Mutating an antibody Fv against a plasmid stabilization system protein

The starting design is an antibody Fv that sits across a helical face and a neighbouring strand of its target, a plasmid stabilization system protein, mainly through its heavy-chain loops. All structures and effects here are computational, so each verdict rests on a prediction and not on an assay. Residues are numbered sequentially along each chain, not by an antibody scheme.

Target sequence: MSRTILLEKHALKFLEKLDKDTACRIVEKLERLENDSIPPDARKLISLKQSSYRIRVGDYRILYRIEKDSIVVFSINKRSVVYKR

Starting design: VH: QVQLKESGPGLVAPSQSLSITCTVSGLSDSFNLVNWVRQPPGKGLEWLGMILGKITIRYNSTLKSRLSISKDNSKSQIFLKMNSLQTIDDARYYCVRDEINKSAFEYWGQGTLVTVSA VL: QAVVTQESALTTSPGETVTLTCRSSTGAVDDDIDVNWVQEKPDHLFTGLIGAKNKPIPGVPARFSGSLIGDKAALTITGAQTEDEAIYFCALGAFPNWVFGGGTKLTVL

Heavy-chain Phe31, in CDR-H1, rests on target Cys24, Val27 and Glu28. In CDR-H2, Leu52, Ile55 and Ile57 cover hydrophobic residues including target Ile5, Leu12, Val27 and Leu30. In CDR-H3, Glu99 pairs with target Lys20, and Ile100 lies against target Leu15 and Ala23. Light-chain Asp34 forms a salt bridge with target Lys13, while light-chain Phe95 leans on target Glu8 and Lys9. Each mutant is built on and compared with the best design so far, called the reference.

Looking at arginine in place of heavy-chain Lys54, the predicted binding verdict is neutral. Both residues lie against target Glu31 and share a backbone hydrogen bond with it. Arginine adds salt bridges to target Glu31 and Glu34, which may bring little because exposed charges are already well solvated. The starting design remains the reference.

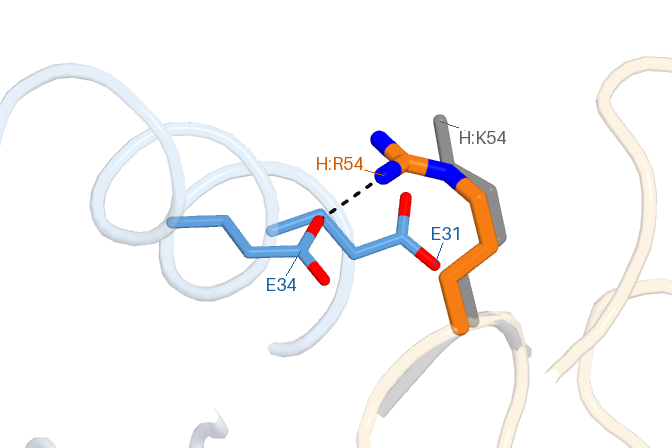
Arginine in place of heavy-chain Lys54 near target Glu31 and Glu34, with the old side chain gray, the new one orange and target residues blue. The close-ups each come from a single predicted structure, whose polar contacts are dashed; the discussion ignores those that don't recur across predictions.

The mutant with threonine in place of heavy-chain Ile55 looks like a worse binder than the reference in the prediction. Isoleucine packs against target Ile5, Leu30 and Glu31, whereas the mutant cannot be placed reliably. A smaller, more polar residue may leave that patch poorly covered.

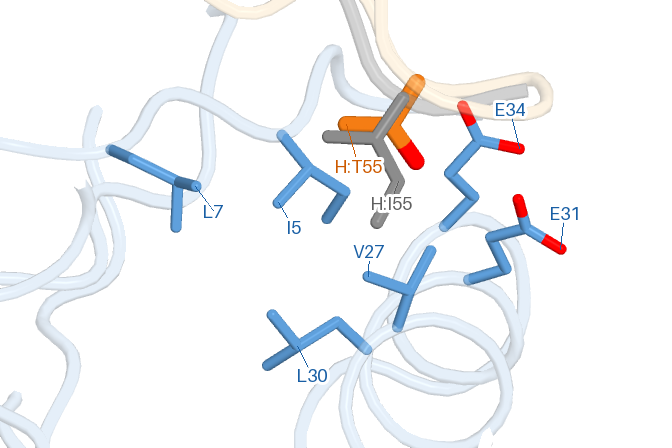
Threonine in place of heavy-chain Ile55, with target Ile5, Leu30 and Glu31.

Tryptophan in place of heavy-chain Ile55 is evaluated for its effect on binding, and the computed call is strongly unfavorable. Again no dependable pose emerges. The indole is probably too bulky for the space isoleucine occupies between strand and helix, so Ile55 stays.

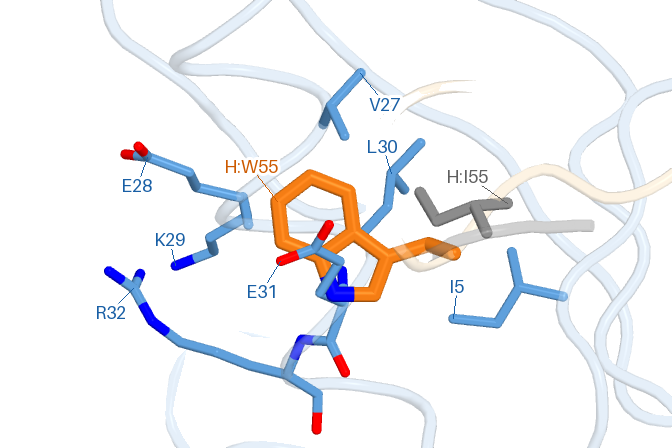
Tryptophan in place of heavy-chain Ile55, laid onto the earlier design's pose, near target Ile5, Leu30 and Glu31.

For lysine in place of heavy-chain Phe31, threonine in place of heavy-chain Ile55 and asparagine in place of light-chain Asp34 together, the predicted verdict is unfavorable. The mutations remove hydrophobic side chains and the charge that pairs with target Lys13, and the resulting pose is uncertain. Thr55 is a setback by itself, so the other mutations cannot be judged here.

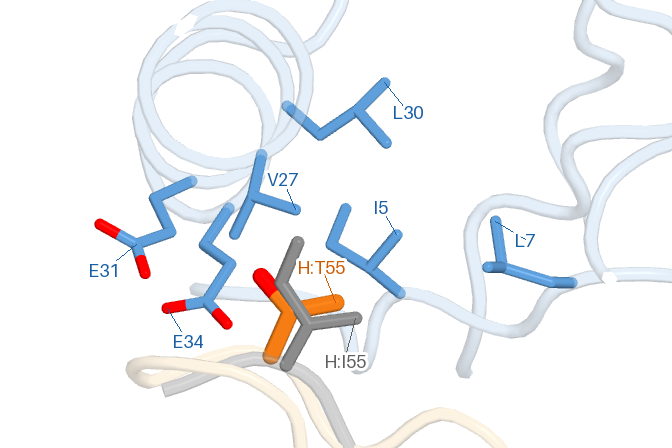
Threonine in place of heavy-chain Ile55 in the combined mutant, with target Ile5, Leu30 and Glu31.

The mutant with glycine in place of heavy-chain Arg97 is predicted to bind neither better nor worse than the reference. Neither residue touches the target consistently from this CDR-H3 position. Heavy-chain Ile100 loses contact with target Leu15, at no evident cost, and the reference is unchanged.

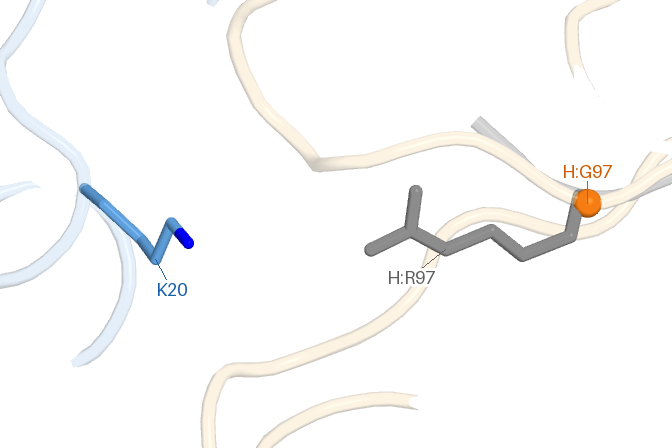
Glycine in place of heavy-chain Arg97, with target Lys20.

Arginine in place of heavy-chain Lys54, serine in place of heavy-chain Ile55 and isoleucine in place of heavy-chain Thr56 are evaluated together, and the computed call is favorable. Arg54 keeps lysine's contacts with target Glu31. Position 55 trades side-chain packing for a backbone-to-backbone hydrogen bond with target Ile5. Where Thr56 only grazes the strand, Ile56 settles against target Ile5, Leu7, Val27 and Leu30. Light-chain Asp32 also gains a backbone hydrogen bond with target Lys13.

The hydrophobic anchor seems to have moved along the loop, which could explain why a small polar residue is now acceptable at 55. Neither Ser55 nor Ile56 is tested alone, so the credit is shared. This mutant becomes the reference.

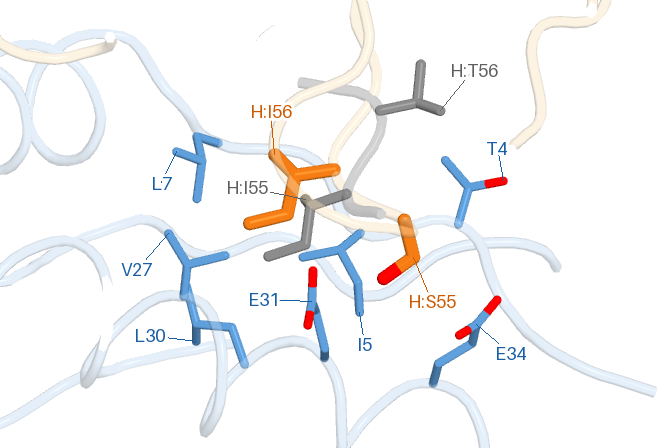
Serine in place of heavy-chain Ile55 and isoleucine in place of heavy-chain Thr56, with target Ile5, Leu7, Val27 and Leu30.

With phenylalanine in place of heavy-chain Arg54, isoleucine in place of heavy-chain Asn101 and arginine in place of light-chain Phe95, the predicted verdict is strongly unfavorable. In the reference, Arg54 meets target Glu31, Asn101 skims the stretch from target Glu16 to Lys20, and Phe95 covers target Glu8, Lys9 and Leu12. The mutant has no trustworthy pose. Removing a positive charge beside Glu31 and adding one beside Lys9 could both hurt, but the effects cannot be separated.

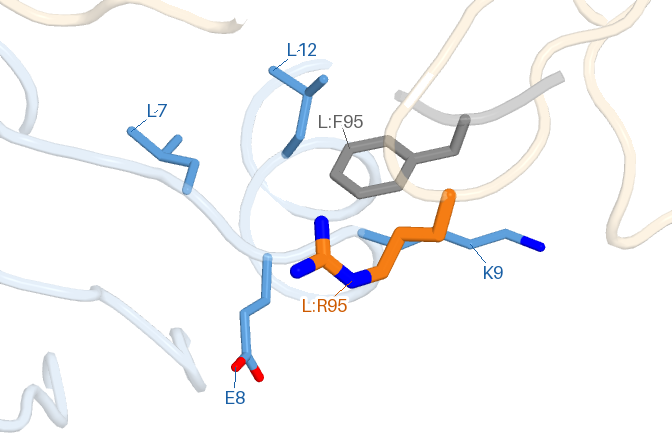
Arginine in place of light-chain Phe95, with target Glu8, Lys9 and Leu12.

The mutant with arginine in place of heavy-chain Phe31, aspartate in place of heavy-chain Asn101 and proline in place of heavy-chain Ser103 looks level with the reference in predicted binding. Arg31 keeps target Cys24 but leaves Val27 and brings its charge close to Lys20. Asp101 now rests against that lysine, while Pro103 gives up serine's hydrogen bond to target Glu16. Heavy-chain Ser30 gains one to target Glu28. Gains and losses may cancel, and none of these mutations is kept.

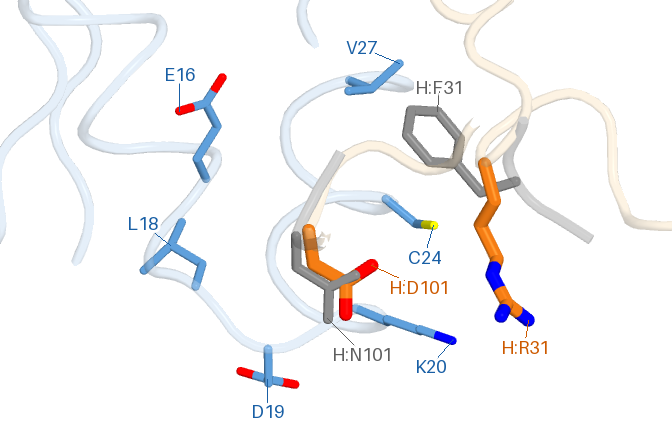
Arginine in place of heavy-chain Phe31 and aspartate in place of heavy-chain Asn101, with target Lys20, Cys24 and Val27.

Tyrosine in place of heavy-chain Arg97 is evaluated, and the computed call on binding is neutral. It removes a positive charge near target Lys20 but only brushes that residue, and heavy-chain Ile100 slips off target Glu16. As with glycine, this position seems to matter little, and Arg97 stays.

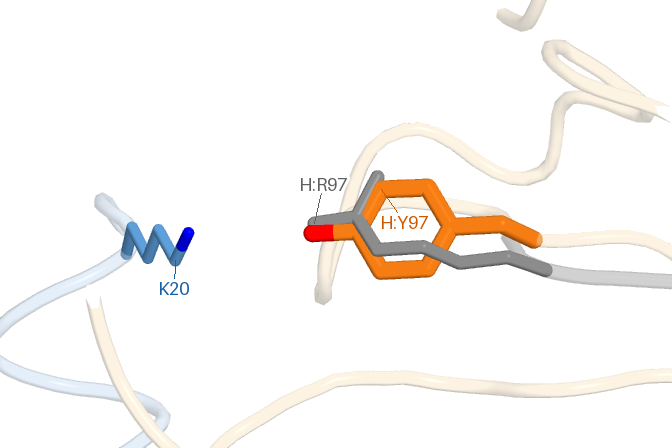
Tyrosine in place of heavy-chain Arg97, with target Lys20.

Looking at glycine in place of heavy-chain Ser55, the predicted binding verdict is unfavorable. The backbone hydrogen bond with target Ile5 disappears, leaving faint contact with Ile5, Glu31 and Glu34. That bond needs no side chain, so glycine may act by making the loop too flexible to hold its shape.

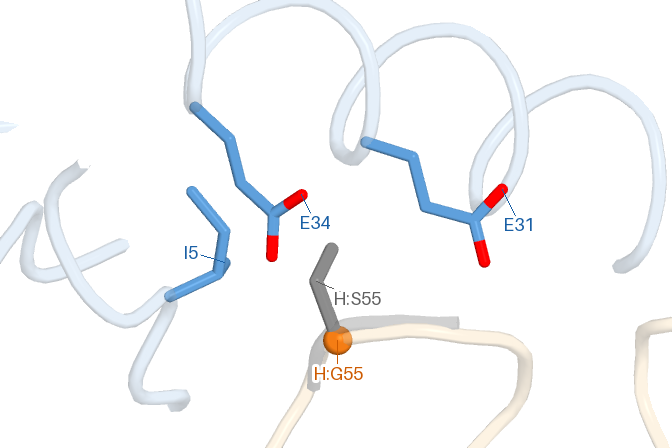
Glycine in place of heavy-chain Ser55, with target Ile5, Glu31 and Glu34.

The mutant with asparagine in place of heavy-chain Phe31 looks neither stronger nor weaker than the reference in predicted binding. Asparagine leaves target Cys24 and Val27 for Lys20, while heavy-chain Ser30 moves against Cys24 and hydrogen bonds to Glu28. The neighbour may make up for the lost ring, which appears dispensable. The reference stands.

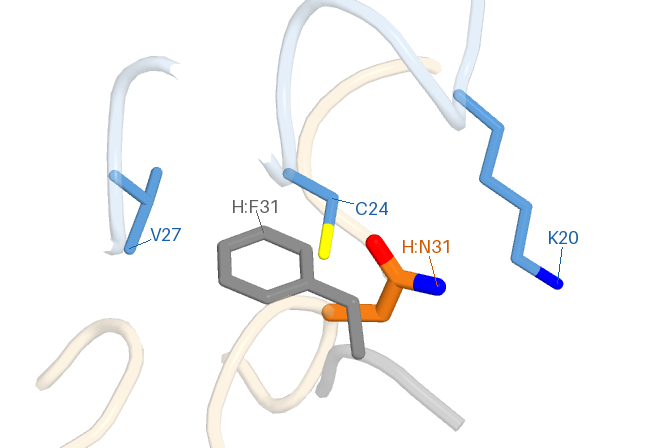
Asparagine in place of heavy-chain Phe31, with target Lys20, Cys24 and Val27.

Leucine in place of light-chain Phe95 is evaluated, and the computed call on binding is unfavorable. Leucine retains target Lys9 but no longer reaches Glu8 or Leu12. New contacts in CDR-H2, including a salt bridge from heavy-chain Arg54 to target Glu34, apparently do not compensate.

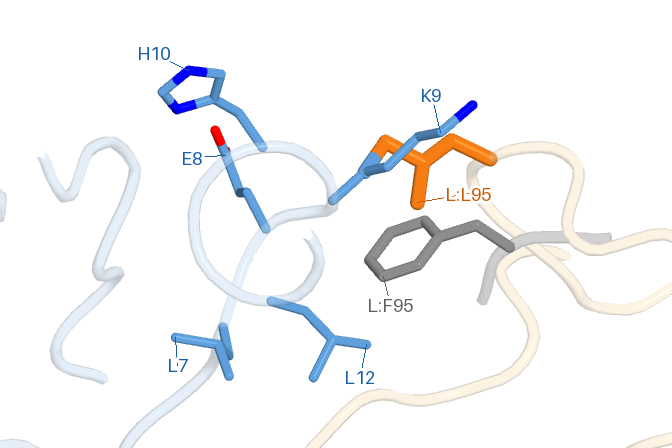
Leucine in place of light-chain Phe95, with target Glu8, Lys9 and Leu12.

For leucine in place of heavy-chain Phe31, the predicted binding verdict is favorable. The ring lies on target Cys24 and Val27, whereas leucine fits against Lys20, Ala23 and Cys24. A branched aliphatic side chain may suit this shallow helical surface better than a flat ring or a polar group. Heavy-chain Ser55 also reaches target Glu34, although light-chain Asp32 loses its bond with target Lys13. Leu31 joins the reference.

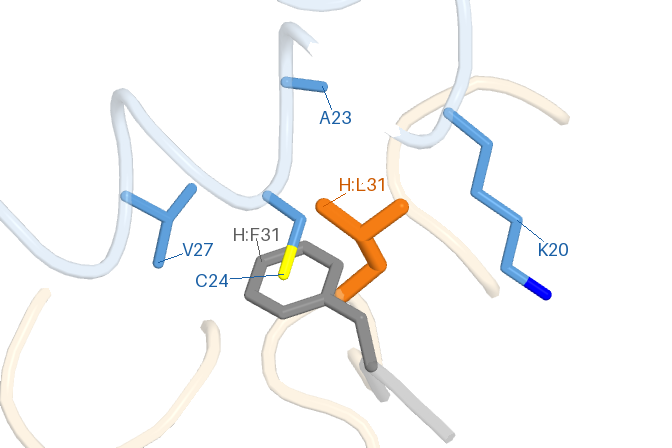
Leucine in place of heavy-chain Phe31, with target Lys20, Ala23, Cys24 and Val27.

The mutant with tyrosine in place of heavy-chain Arg54 is predicted to be a worse binder than the reference. Tyrosine preserves the packing and backbone hydrogen bond with target Glu31 but loses the salt bridge arginine now makes with Glu34. Since lysine and arginine perform alike, the positive charge is probably what counts beside these glutamates.

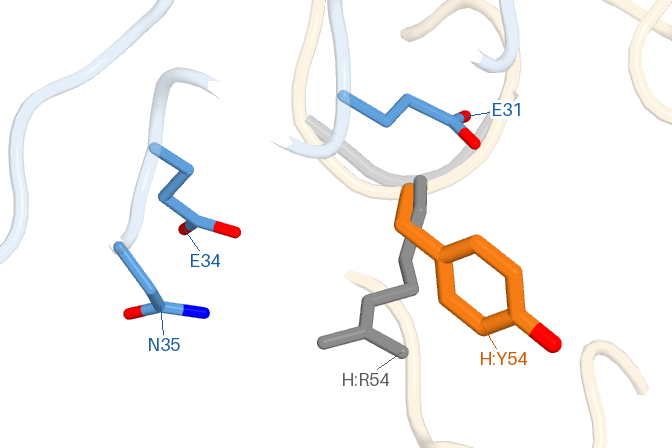
Tyrosine in place of heavy-chain Arg54, with target Glu31 and Glu34.

Glycine in place of light-chain Phe95 is evaluated, and the computed call on binding is strongly favorable. Packing against target Glu8, Lys9 and Leu12 gives way to a backbone hydrogen bond with Lys9. CDR-H2 shifts too: heavy-chain Ser55 loses its backbone bond with target Ile5, but Ile57 gains one with target Leu7 and packs against Leu6, and Ile56 reaches target Glu31. Removing the side chain may let the Fv seat more closely, whereas leucine would lose some of the ring's contacts while still being in the way. This mutant becomes the reference.

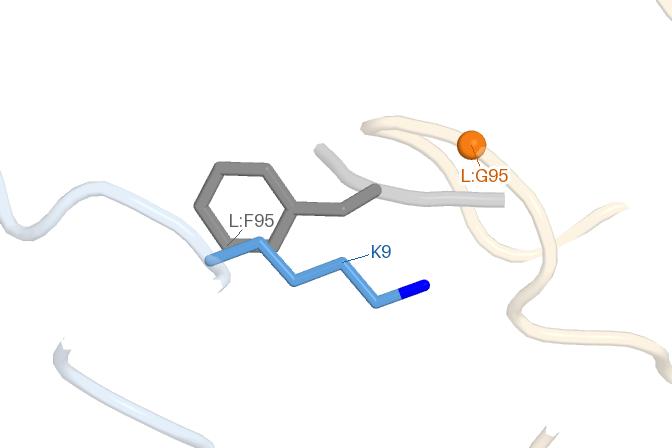
Glycine in place of light-chain Phe95 beside target Lys9, with the old binder laid onto the new pose.

Looking at serine in place of heavy-chain Met50, the predicted binding verdict is strongly unfavorable. Methionine only grazes target Leu12 and serine makes no lasting contact, so direct contacts hardly explain the drop. Heavy-chain Arg58 and light-chain Gly93 both lose their hold on target Lys9, suggesting that methionine supports the surrounding loops. Met50 stays.

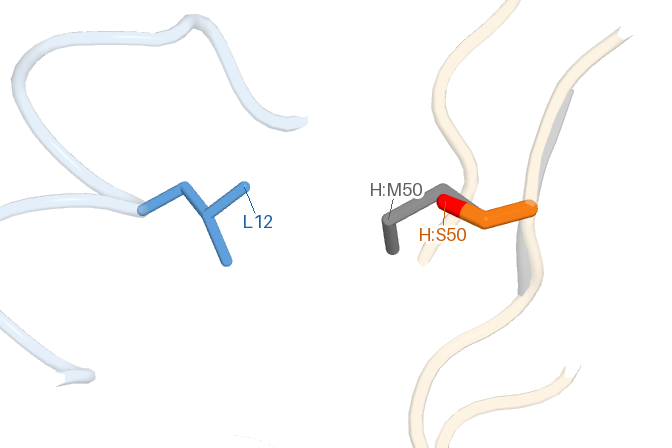
Serine in place of heavy-chain Met50, with target Leu12.

The best design overall carries heavy-chain Leu31, Arg54, Ser55 and Ile56 with light-chain Gly95. It is predicted to bind far better than the starting design, and its interface is modelled with confidence.

Final design: VH: QVQLKESGPGLVAPSQSLSITCTVSGLSDSLNLVNWVRQPPGKGLEWLGMILGRSIIRYNSTLKSRLSISKDNSKSQIFLKMNSLQTIDDARYYCVRDEINKSAFEYWGQGTLVTVSA VL: QAVVTQESALTTSPGETVTLTCRSSTGAVDDDIDVNWVQEKPDHLFTGLIGAKNKPIPGVPARFSGSLIGDKAALTITGAQTEDEAIYFCALGAGPNWVFGGGTKLTVL

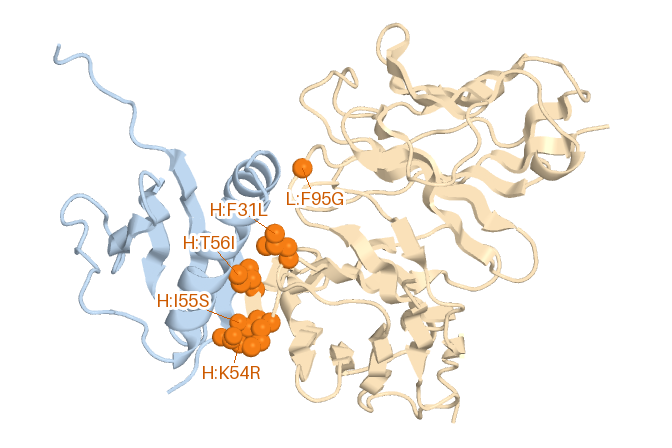
The final complex, with the target pale blue, the binder pale orange and side chains that differ from the start as orange spheres.

Against this target, the predictions favor aliphatic packing combined with backbone pairing. Heavy-chain Ile56 covers the patch formed by target Ile5, Leu7, Val27 and Leu30, while heavy-chain Ile57 pairs with the strand backbone at Ile5 and Leu7. Heavy-chain Leu31 suits the helix around target Ala23 and Cys24, and heavy-chain Ile100 covers target Leu12 and Leu15.

Around that core, the predictions favor a positive residue at heavy-chain 54 near target Glu31 and Glu34, with serine at 55 when isoleucine follows it. Acidic heavy-chain Asp29 and Glu99 pair with target Lys20, though neither is varied here. Beside target Lys9, glycine is preferred at light-chain 95, where it and Gly93 make backbone hydrogen bonds.

The changes to avoid are an aromatic residue at heavy-chain 54, tryptophan or glycine at 55, and threonine at 55 without another hydrophobic anchor. Leucine at light-chain 95 and serine at heavy-chain 50 are also disfavored, the latter showing that a residue with little target contact can still matter greatly to predicted binding.